# Substitutions in a minibinder against a putative two-component response regulator

The surface this binder covers is mostly one helix of a putative two-component response regulator from the Rhizobium/Agrobacterium group, together with the preceding loop and a neighbouring strand. It offers a small hydrophobic patch bordered largely by acidic side chains. The binder is a miniprotein of 89 residues.

Target sequence: MQPQPQLLVVEDDGLIRLDLVDMVSDLGCFAYEASTADQAVKLLEDKNSITAILTDIDMPGAINGLGLANVAHRRWPHIKVVVISGRYNPAEGILPPGAIFLTKPVSQNSVEKALSDIGLFL

Starting binder: MSRRAEREARRRAERSLRELQRIFRQIDARGKEPLPGDSTDPDAIEARLRRLVERHLIRDGAAADEAVVRRVEGELAEVIARMRREAAQ

In silico complex, binder last:
Amino acid sequence: MQPQPQLLVVEDDGLIRLDLVDMVSDLGCFAYEASTADQAVKLLEDKNSITAILTDIDMPGAINGLGLANVAHRRWPHIKVVVISGRYNPAEGILPPGAIFLTKPVSQNSVEKALSDIGLFL
Amino acid sequence: MSRRAEREARRRAERSLRELQRIFRQIDARGKEPLPGDSTDPDAIEARLRRLVERHLIRDGAAADEAVVRRVEGELAEVIARMRREAAQ
């Protein structure tokens, strides 16, 4: 099985988003990009091939990364979500089933482990 | 290449340009604040930005559009120059 996994990277800071895309590209993934949850939802509606979301928890707009994770779980239950957070937060226990946290600062190794843990590579 | 495929390739390249321009504005808006995950060495920051921008263009298929590449490279050079001037203050 060799299809390139396709993710959606959601991050409002453009340089952080480029850095995340660079990391996942080096792991063999293709990444769509969004800077808001609204853009992310539009991409999910348009692209049937997306199987995972890597989103920062803090984003401007009507919903944040936790909100995005819950919307994705309701509308696309096959899509797995990794939520990146700068700190441990007890409210983070409201992640949808199958989603995980990844604590900042992220590295290629920590991103690889998180994507493996949600089943992206097998 | 069909005319439909050429129009779509141009649209992707122009979208890639607009995305990078938005990113450049975000970098400029930081002013003296450190870029996330960066050292303070301006040479290292420049090298990182150029690599990330190049990979973005390749991913979007925009790297073959010479006009877009030239525009991006020029605007990136201006962003880097402003960043270096602020670091020197």
């Amino acid at each position: 099985m060799q299809p390139q996994p396709q993710l959606l990277v959601v991050e409002d800071d453009g340089l952080i988003r480029l850095d995340l895309v660079d990391m996942v590209s080096d792991l063999g993934c293709f990444a769509y990009e969004a800077s808001t949850a609204d853009q992310a939802v539009k991409l999910l509606e348009d692209k049937n091939s997306i199987t995972a979301i890597l989103t920062d928890i803090d984003m401007p707009g009507a919903i944040n990364g936790l909100g995005l994770a819950n919307v994705a779980h309701r509308r696309w239950p096959h899509i797995k979500v990794v939520v990146i957070s700068g700190r441990y937060n007890p409210a983070e226990g409201i992640l949808p089933p199958g989603a995980i946290f990844l604590t900042k600062p992220v590295s290629q190794n920590s991103v690889e482990k998180a994507l493996s843990d949600i089943g992206l590579f097998l | 290449m069909s005319r439909r495929a050429e129009r779509e390739a141009r649209r992707r390249a122009e979208r890639s340009l607009r995305e990078l321009q938005r990113i450049f504005r975000q970098i400029d808006a930081r002013g003296k604040e450190p870029l996330p995950g960066d050292s303070t060495d301006p040479d290292a920051i420049e090298a990182r930005l150029r690599r990330l921008v190049e990979r973005h263009l390749i991913r979007d298929g925009a790297a073959a559009d010479e006009a877009v590449v030239r525009r991006v490279e020029g605007e990136l050079a201006e962003v880097i120059a402003r960043m270096r001037r602020e670091a020197a203050q």

However plausible they look, all structures and binding effects here are computed, not measured.

At the start, the binder's first helix rests Ile23 against target Gly14 and Leu18, while Gln26 hydrogen-bonds to the target backbone. The following loop brings Leu35 and Pro36 to target Leu15 and Ile16. The second helix lays Leu52 across the target helix and pairs Arg48, Arg55 and Arg59 with the surrounding acids.

Each trial modifies the baseline, meaning the best design so far, and is compared with it. Substitutions carry forward only when predicted binding improves.

## Trial 1: Ile23Thr/Arg30Thr

By the model's reckoning, the Ile23Thr/Arg30Thr variant is a weaker binder than the baseline. In the first helix, Ile23 covers target Gly14 and Leu18, and Arg30 forms a salt bridge with target Asp13. The variant cannot be placed reliably, but threonine presumably offers too little hydrophobic surface at one site and no charge at the other.

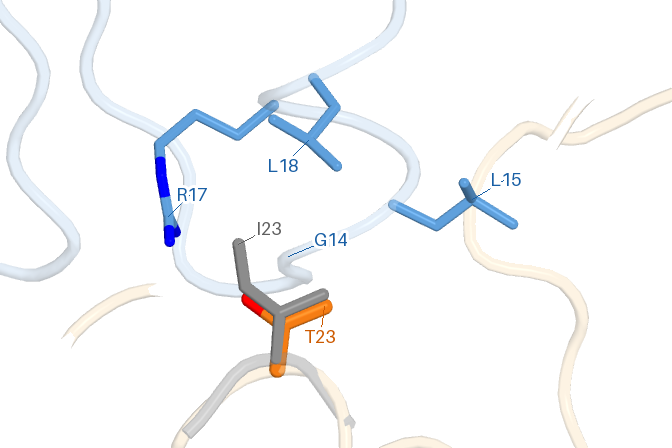
Ile23Thr overlaid on the baseline pose near target Gly14 and Leu18, with the old side chain gray, the new one orange and target residues blue. The close-ups each come from a single predicted structure, whose polar contacts are dashed; the text follows the consensus of the predictions, so the two can differ.

## Trial 2: Arg30Leu/Arg48Val

Set against the baseline, Arg30Leu/Arg48Val is predicted to bind more weakly. These arginines, one on each helix, pair with target Asp13 and Asp19. No dependable pose emerges for the variant. Its hydrophobic replacements cannot form salt bridges, which may explain the loss, though their separate effects are unknown.

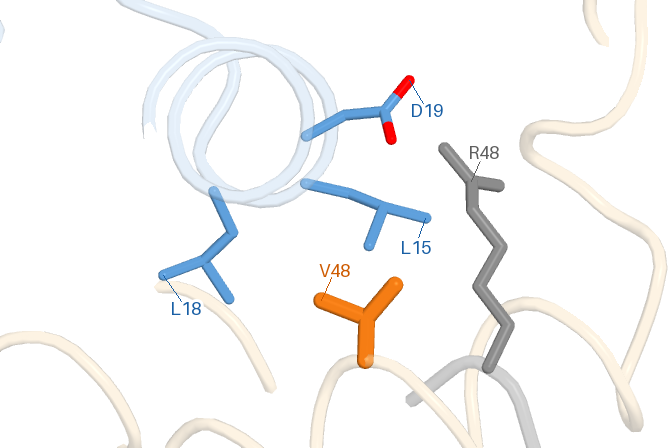
Arg48Val overlaid on the baseline pose beside target Leu15, Leu18 and Asp19.

## Trial 3: Arg55Asp/Arg59Glu

Owing to Arg55Asp/Arg59Glu, the modelled complex weakens. On the second helix, Arg55 pairs with target Asp22 and Asp26, while Arg59 engages Phe30, Ala31 and Glu33 on the target strand. The variant's placement is uncertain, but reversing both charges probably turns attraction into repulsion.

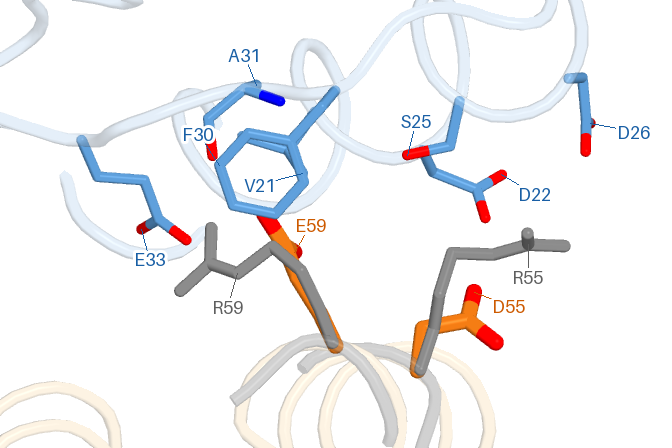
Arg55Asp/Arg59Glu overlaid on the baseline pose near target Asp22, Asp26, Phe30 and Glu33.

## Trial 4: Arg48Lys

Against the target, the Arg48Lys form is expected to perform about on a par with the baseline. Lysine preserves the salt bridge to target Asp19 and also touches Leu18. The pose shifts, however, parting binder Ile23 from target Leu18, binder Leu52 from target Asp22, and binder Arg55 from target Asp26. Either positive side chain seems acceptable here, and the baseline stays.

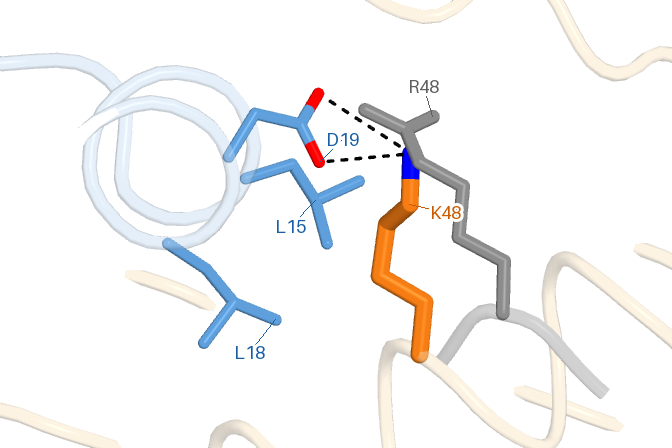
Arg48Lys beside target Leu15, Leu18 and Asp19.

## Trial 5: Arg48Trp/Leu52Val

The computed effect of Arg48Trp/Leu52Val is unfavorable for binding. In the baseline, Arg48 pairs with target Asp19, and Leu52, one turn along, lies against target Leu18, Asp19 and Asp22. The variant has no trustworthy pose. The missing charge, tryptophan's bulk and valine's shorter reach could each contribute.

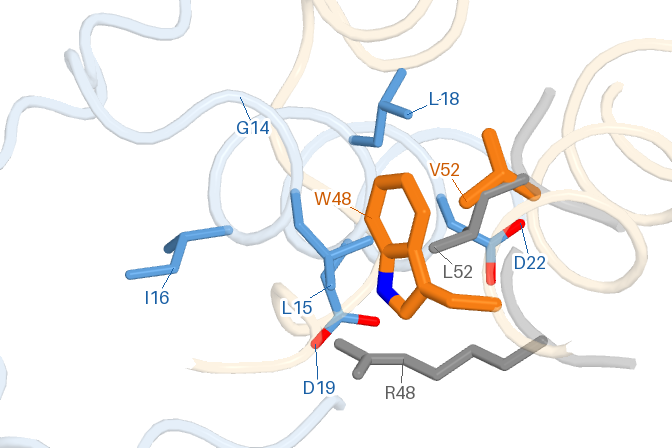
Arg48Trp/Leu52Val overlaid on the baseline pose near target Leu15, Leu18, Asp19 and Asp22.

## Trial 6: Glu19Gly/Arg30Val

Glu19Gly/Arg30Val brings a predicted loss of affinity. It removes the first-helix charges that pair with target Arg17 and Asp13, respectively. Glycine and valine also favor helices less than the residues they replace. Either effect could matter, but the model gives no clear arrangement to examine.

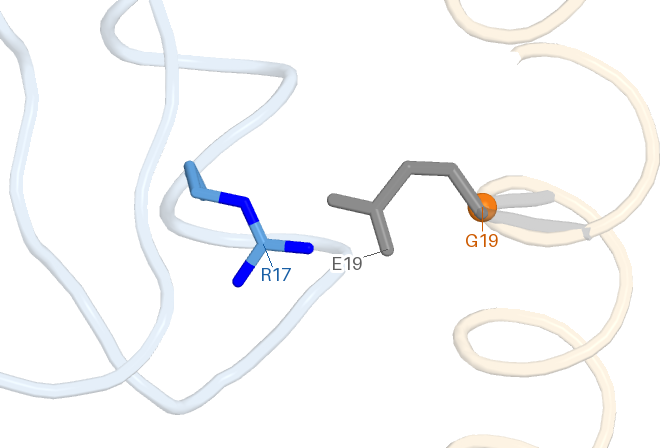
Glu19Gly overlaid on the baseline pose opposite target Arg17.

## Trial 7: Leu52Arg

The model rates Leu52Arg a weaker binder than the baseline. Binder Leu52 fits against target Leu18, Asp19 and Asp22, whereas arginine's contacts cannot be assigned with confidence. Although the nearby acids might seem to invite a positive charge, this position probably needs nonpolar packing.

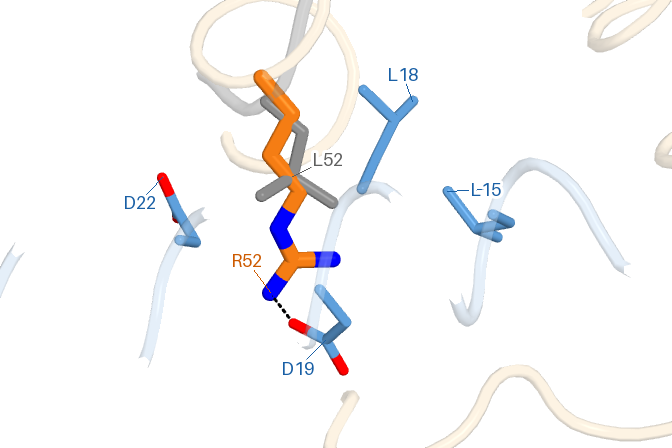
Leu52Arg with target Leu15, Leu18, Asp19 and Asp22.

## Trial 8: Arg48Lys/Leu52Met

Compared with the baseline, Arg48Lys/Leu52Met is a stronger predicted binder. The partners are unchanged: Lys48 pairs with target Asp19, and Met52 covers target Leu18, Asp19 and Asp22. Since Arg48Lys alone is roughly neutral, the gain likely comes from methionine, by itself or in concert with lysine. Its flexible, unbranched chain may follow the surface more closely. Both substitutions enter the baseline.

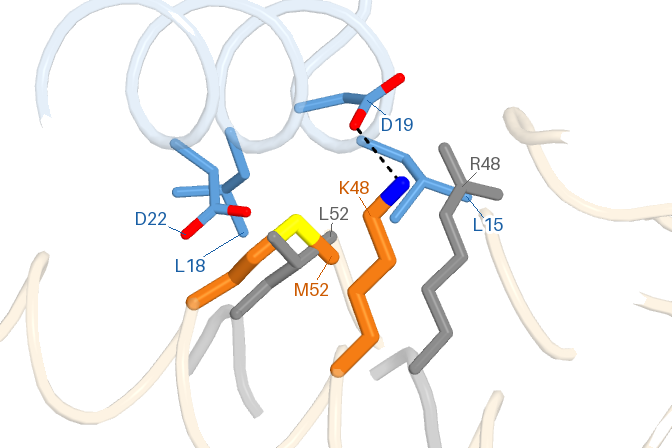
Arg48Lys/Leu52Met against target Leu18, Asp19 and Asp22.

## Trial 9: Glu19Arg/Met52Ile

With Glu19Arg/Met52Ile, the modelled complex stays about as strong as before. Binder Glu19 pairs with target Arg17 but lies near the like-charged target Glu33. The variant adopts a different pose, in which Arg19 contacts target Asp22, forms a salt bridge with Asp26 and hydrogen-bonds to Gln108. Binder Ile52 keeps target Asp19 and exchanges Leu18 and Asp22 for Leu15. Gains and losses apparently balance, and neither substitution is kept.

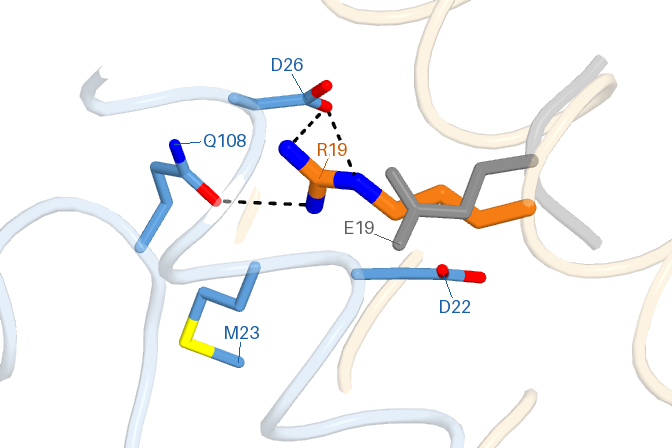
Glu19Arg near target Asp22, Asp26 and Gln108, with the old binder overlaid on the new pose.

## Trial 10: Asp38Trp

The Asp38Trp form is predicted to perform far better than the baseline. Asp38, in the binder's loop, makes no persistent contact with the target. Tryptophan reaches target Leu15 and Asp19 and hydrogen-bonds to the latter. Its broad ring, carrying a polar NH, seems well suited to a leucine beside a carboxylate. Binder Leu35 also gains contact with target Ile16, while binder His56 loses its hydrogen bond to target Glu33. Trp38 carries forward.

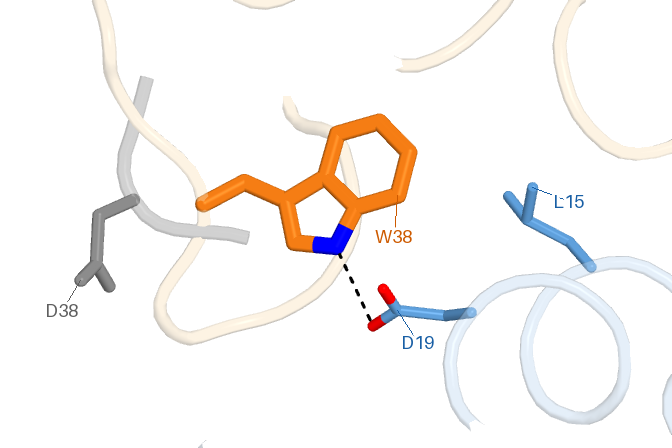
Asp38Trp beside target Leu15 and Asp19.

## Trial 11: Leu49Val

The predicted effect of Leu49Val is strongly unfavorable for binding. At this second-helix position, leucine and valine both only graze target Leu15, so the contacts do not explain the result. Leu49 may instead support the binder's own fold.

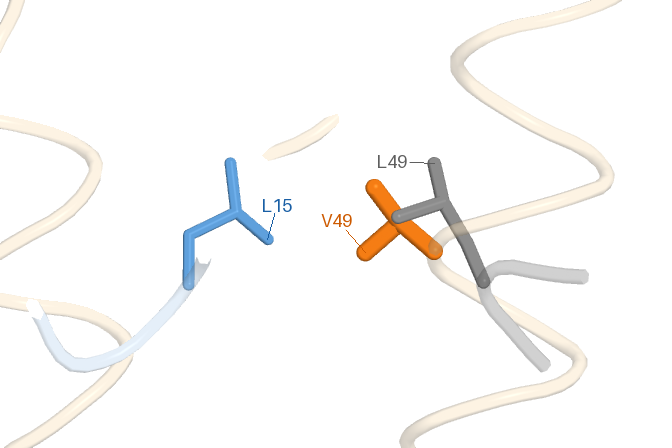
Leu49Val near target Leu15.

## Trial 12: Trp38Arg

Trp38Arg gives a loss of predicted affinity. Arginine forms a salt bridge with target Asp19, touches Met23 and hydrogen-bonds to the Val106 backbone, and binder Gln26 gains a hydrogen bond to target Asp13. However, position 38 no longer covers target Leu15, and binder Leu35 leaves target Ile16. The loop's hydrophobic packing appears to be worth more than these new polar contacts.

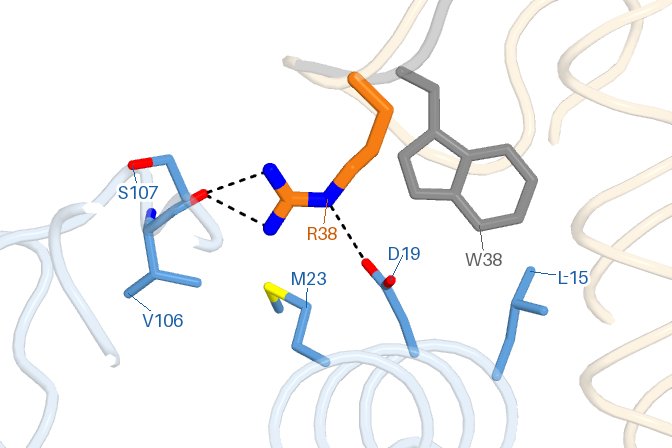
Trp38Arg among target Leu15, Asp19, Met23 and Val106.

## Trial 13: Ile23Trp/His56Asn

In the model's estimation, Ile23Trp/His56Asn is a far weaker binder than the baseline. Binder Ile23 and His56 both meet target Leu18, with Ile23 also touching target Gly14 and Leu15. The variant finds no convincing pose. Tryptophan may be too large for this close approach, and asparagine too short to replace histidine, but the trial cannot separate the two.

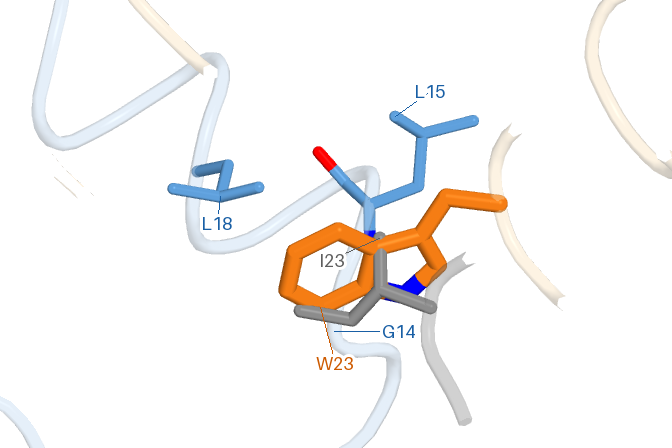
Ile23Trp with target Gly14, Leu15 and Leu18.

## Trial 14: Lys32Phe/His56Lys

Set against the baseline, Lys32Phe/His56Lys is computed to bind far more strongly. In the loop, Lys32 has no lasting target contact, whereas Phe32 settles against target Leu15. On the second helix, Lys56 retains histidine's contact with target Leu18 and adds a salt bridge to target Glu33, a fitting use of a hydrocarbon stem with a charged tip.

Elsewhere, binder Gln26 gains a hydrogen bond to the target Asp12 backbone, while binder Glu19, Ile23 and Arg55 lose contact with target Arg17, Leu15 and Ser25, respectively. Either substitution or both could drive the improvement, and both join the baseline.

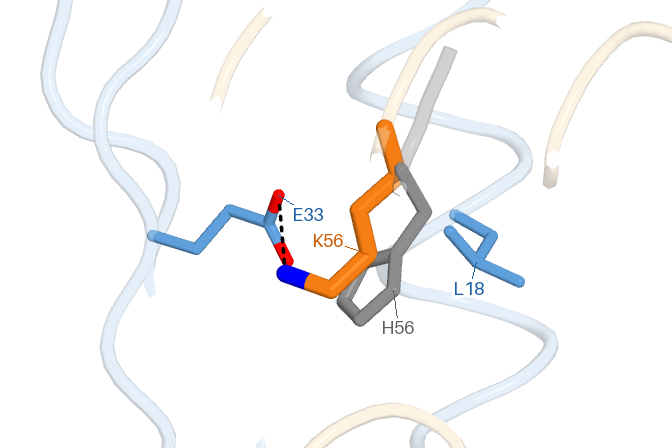
His56Lys beside target Leu18 and Glu33.

## Trial 15: Glu33Arg

After Glu33Arg in the binder's loop, the predicted complex holds about as well as before. Both side chains merely brush target Leu15. The charge reversal probably matters little because neither has a charged partner on the target. The baseline keeps glutamate.

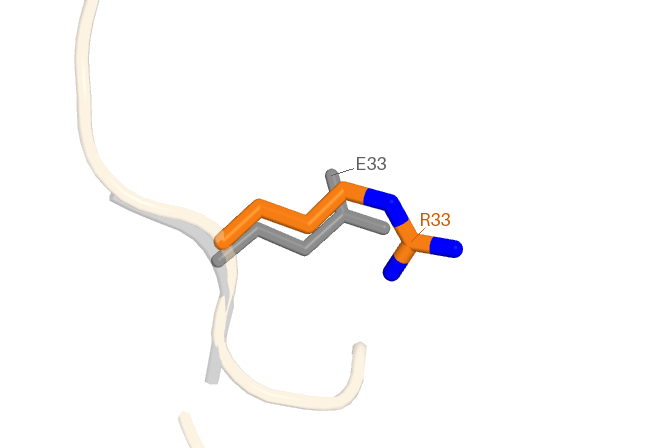
Binder Glu33Arg, with no target residue close enough to be drawn.

## Trial 16: Ile23Lys

Against the target, the Ile23Lys form is expected to perform worse than the baseline. Lysine retains contact with target Gly14 and Leu18 and forms a salt bridge with target Glu33, but it also lies against the positive target Arg17. Binder Glu19 approaches target Glu33, another pairing of like charges. Farther away, binder Trp38 loses its hydrogen bond to target Asp19, and binder Lys48 its salt bridges to target Asp19 and Asp22. Repulsion and these losses plausibly outweigh the new attraction.

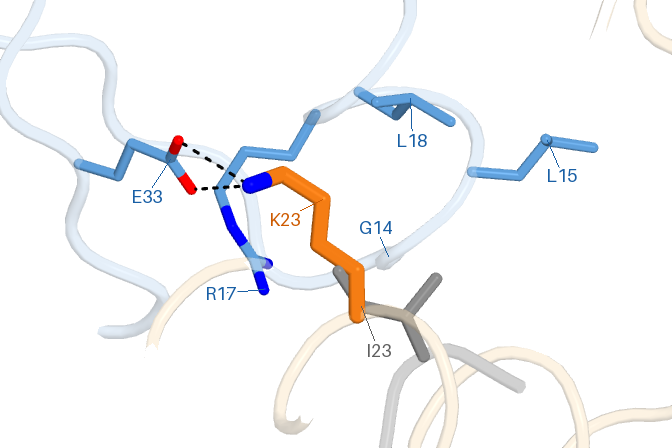
Ile23Lys among target Gly14, Arg17, Leu18 and Glu33.

## Trial 17: Ile27Met/Lys56Tyr

The modelled effect of Ile27Met/Lys56Tyr is highly unfavorable for binding. On the first helix, Met27 touches target Leu15 as isoleucine does. Tyr56 lies against target Leu18 and Glu33 but cannot keep lysine's salt bridge. Binder Arg59 also loses contact with target Val21, although binder Asp60 no longer sits close to target Glu33. The lost salt bridge is a plausible cause, but a contribution from methionine cannot be excluded.

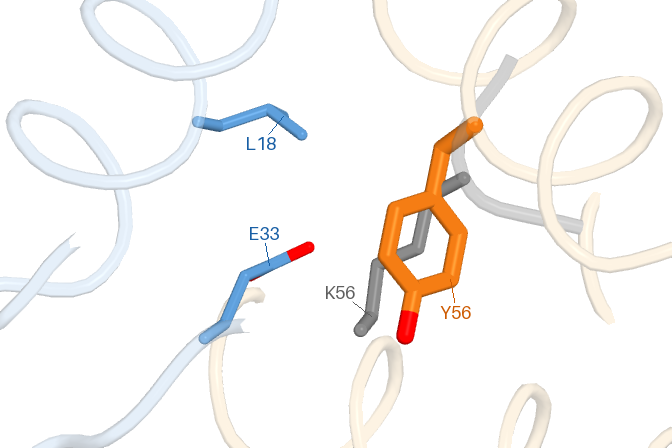
Lys56Tyr beside target Leu18 and Glu33.

## The best design: Lys32Phe/Asp38Trp/Arg48Lys/Leu52Met/His56Lys

The variant from trial 14 ranks highest in the series. Its interface is modelled with confidence, and its predicted binding is far better than that of the starting design.

Final binder: MSRRAEREARRRAERSLRELQRIFRQIDARGFEPLPGWSTDPDAIEAKLRRMVERKLIRDGAAADEAVVRRVEGELAEVIARMRREAAQ

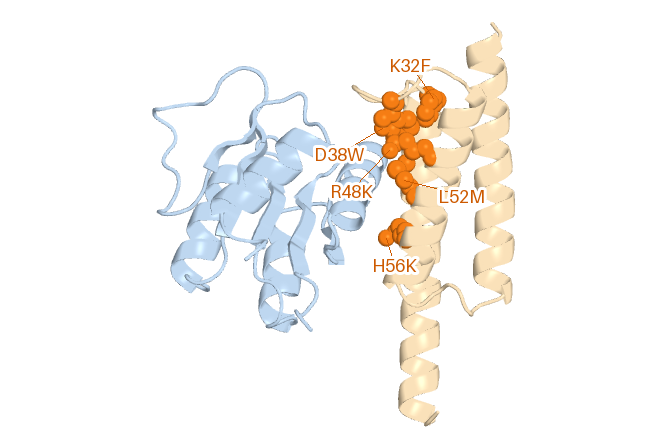
The whole final complex, with the target pale blue, the binder pale orange and side chains that differ from the start shown as orange spheres.

## What this target wants from a binder

The predictions favor hydrophobic cover over target Leu15 and Leu18. Binder Ile27, Phe32, Leu35 and Trp38 gather around the former, with tryptophan also hydrogen-bonding to target Asp19. The latter is best served by a moderately sized nonpolar residue at binder position 23, a flexible methionine at 52 and the stem of a lysine at 56.

Around this patch, they favor positive charge. Binder Arg30 meets target Asp13; binder Lys48, Arg51 and Arg55 line target Asp19, Asp22 and Asp26; and binder Lys56 and Arg59 share target Glu33. Binder Gln26 adds hydrogen bonding to the target backbone.

The predictions argue against stripping or reversing those positive charges, and equally against placing charge at packing positions 23, 38 and 52, even where a salt bridge is within reach. They also favor keeping binder Leu49, which appears to matter much more than its slight contact with the target suggests.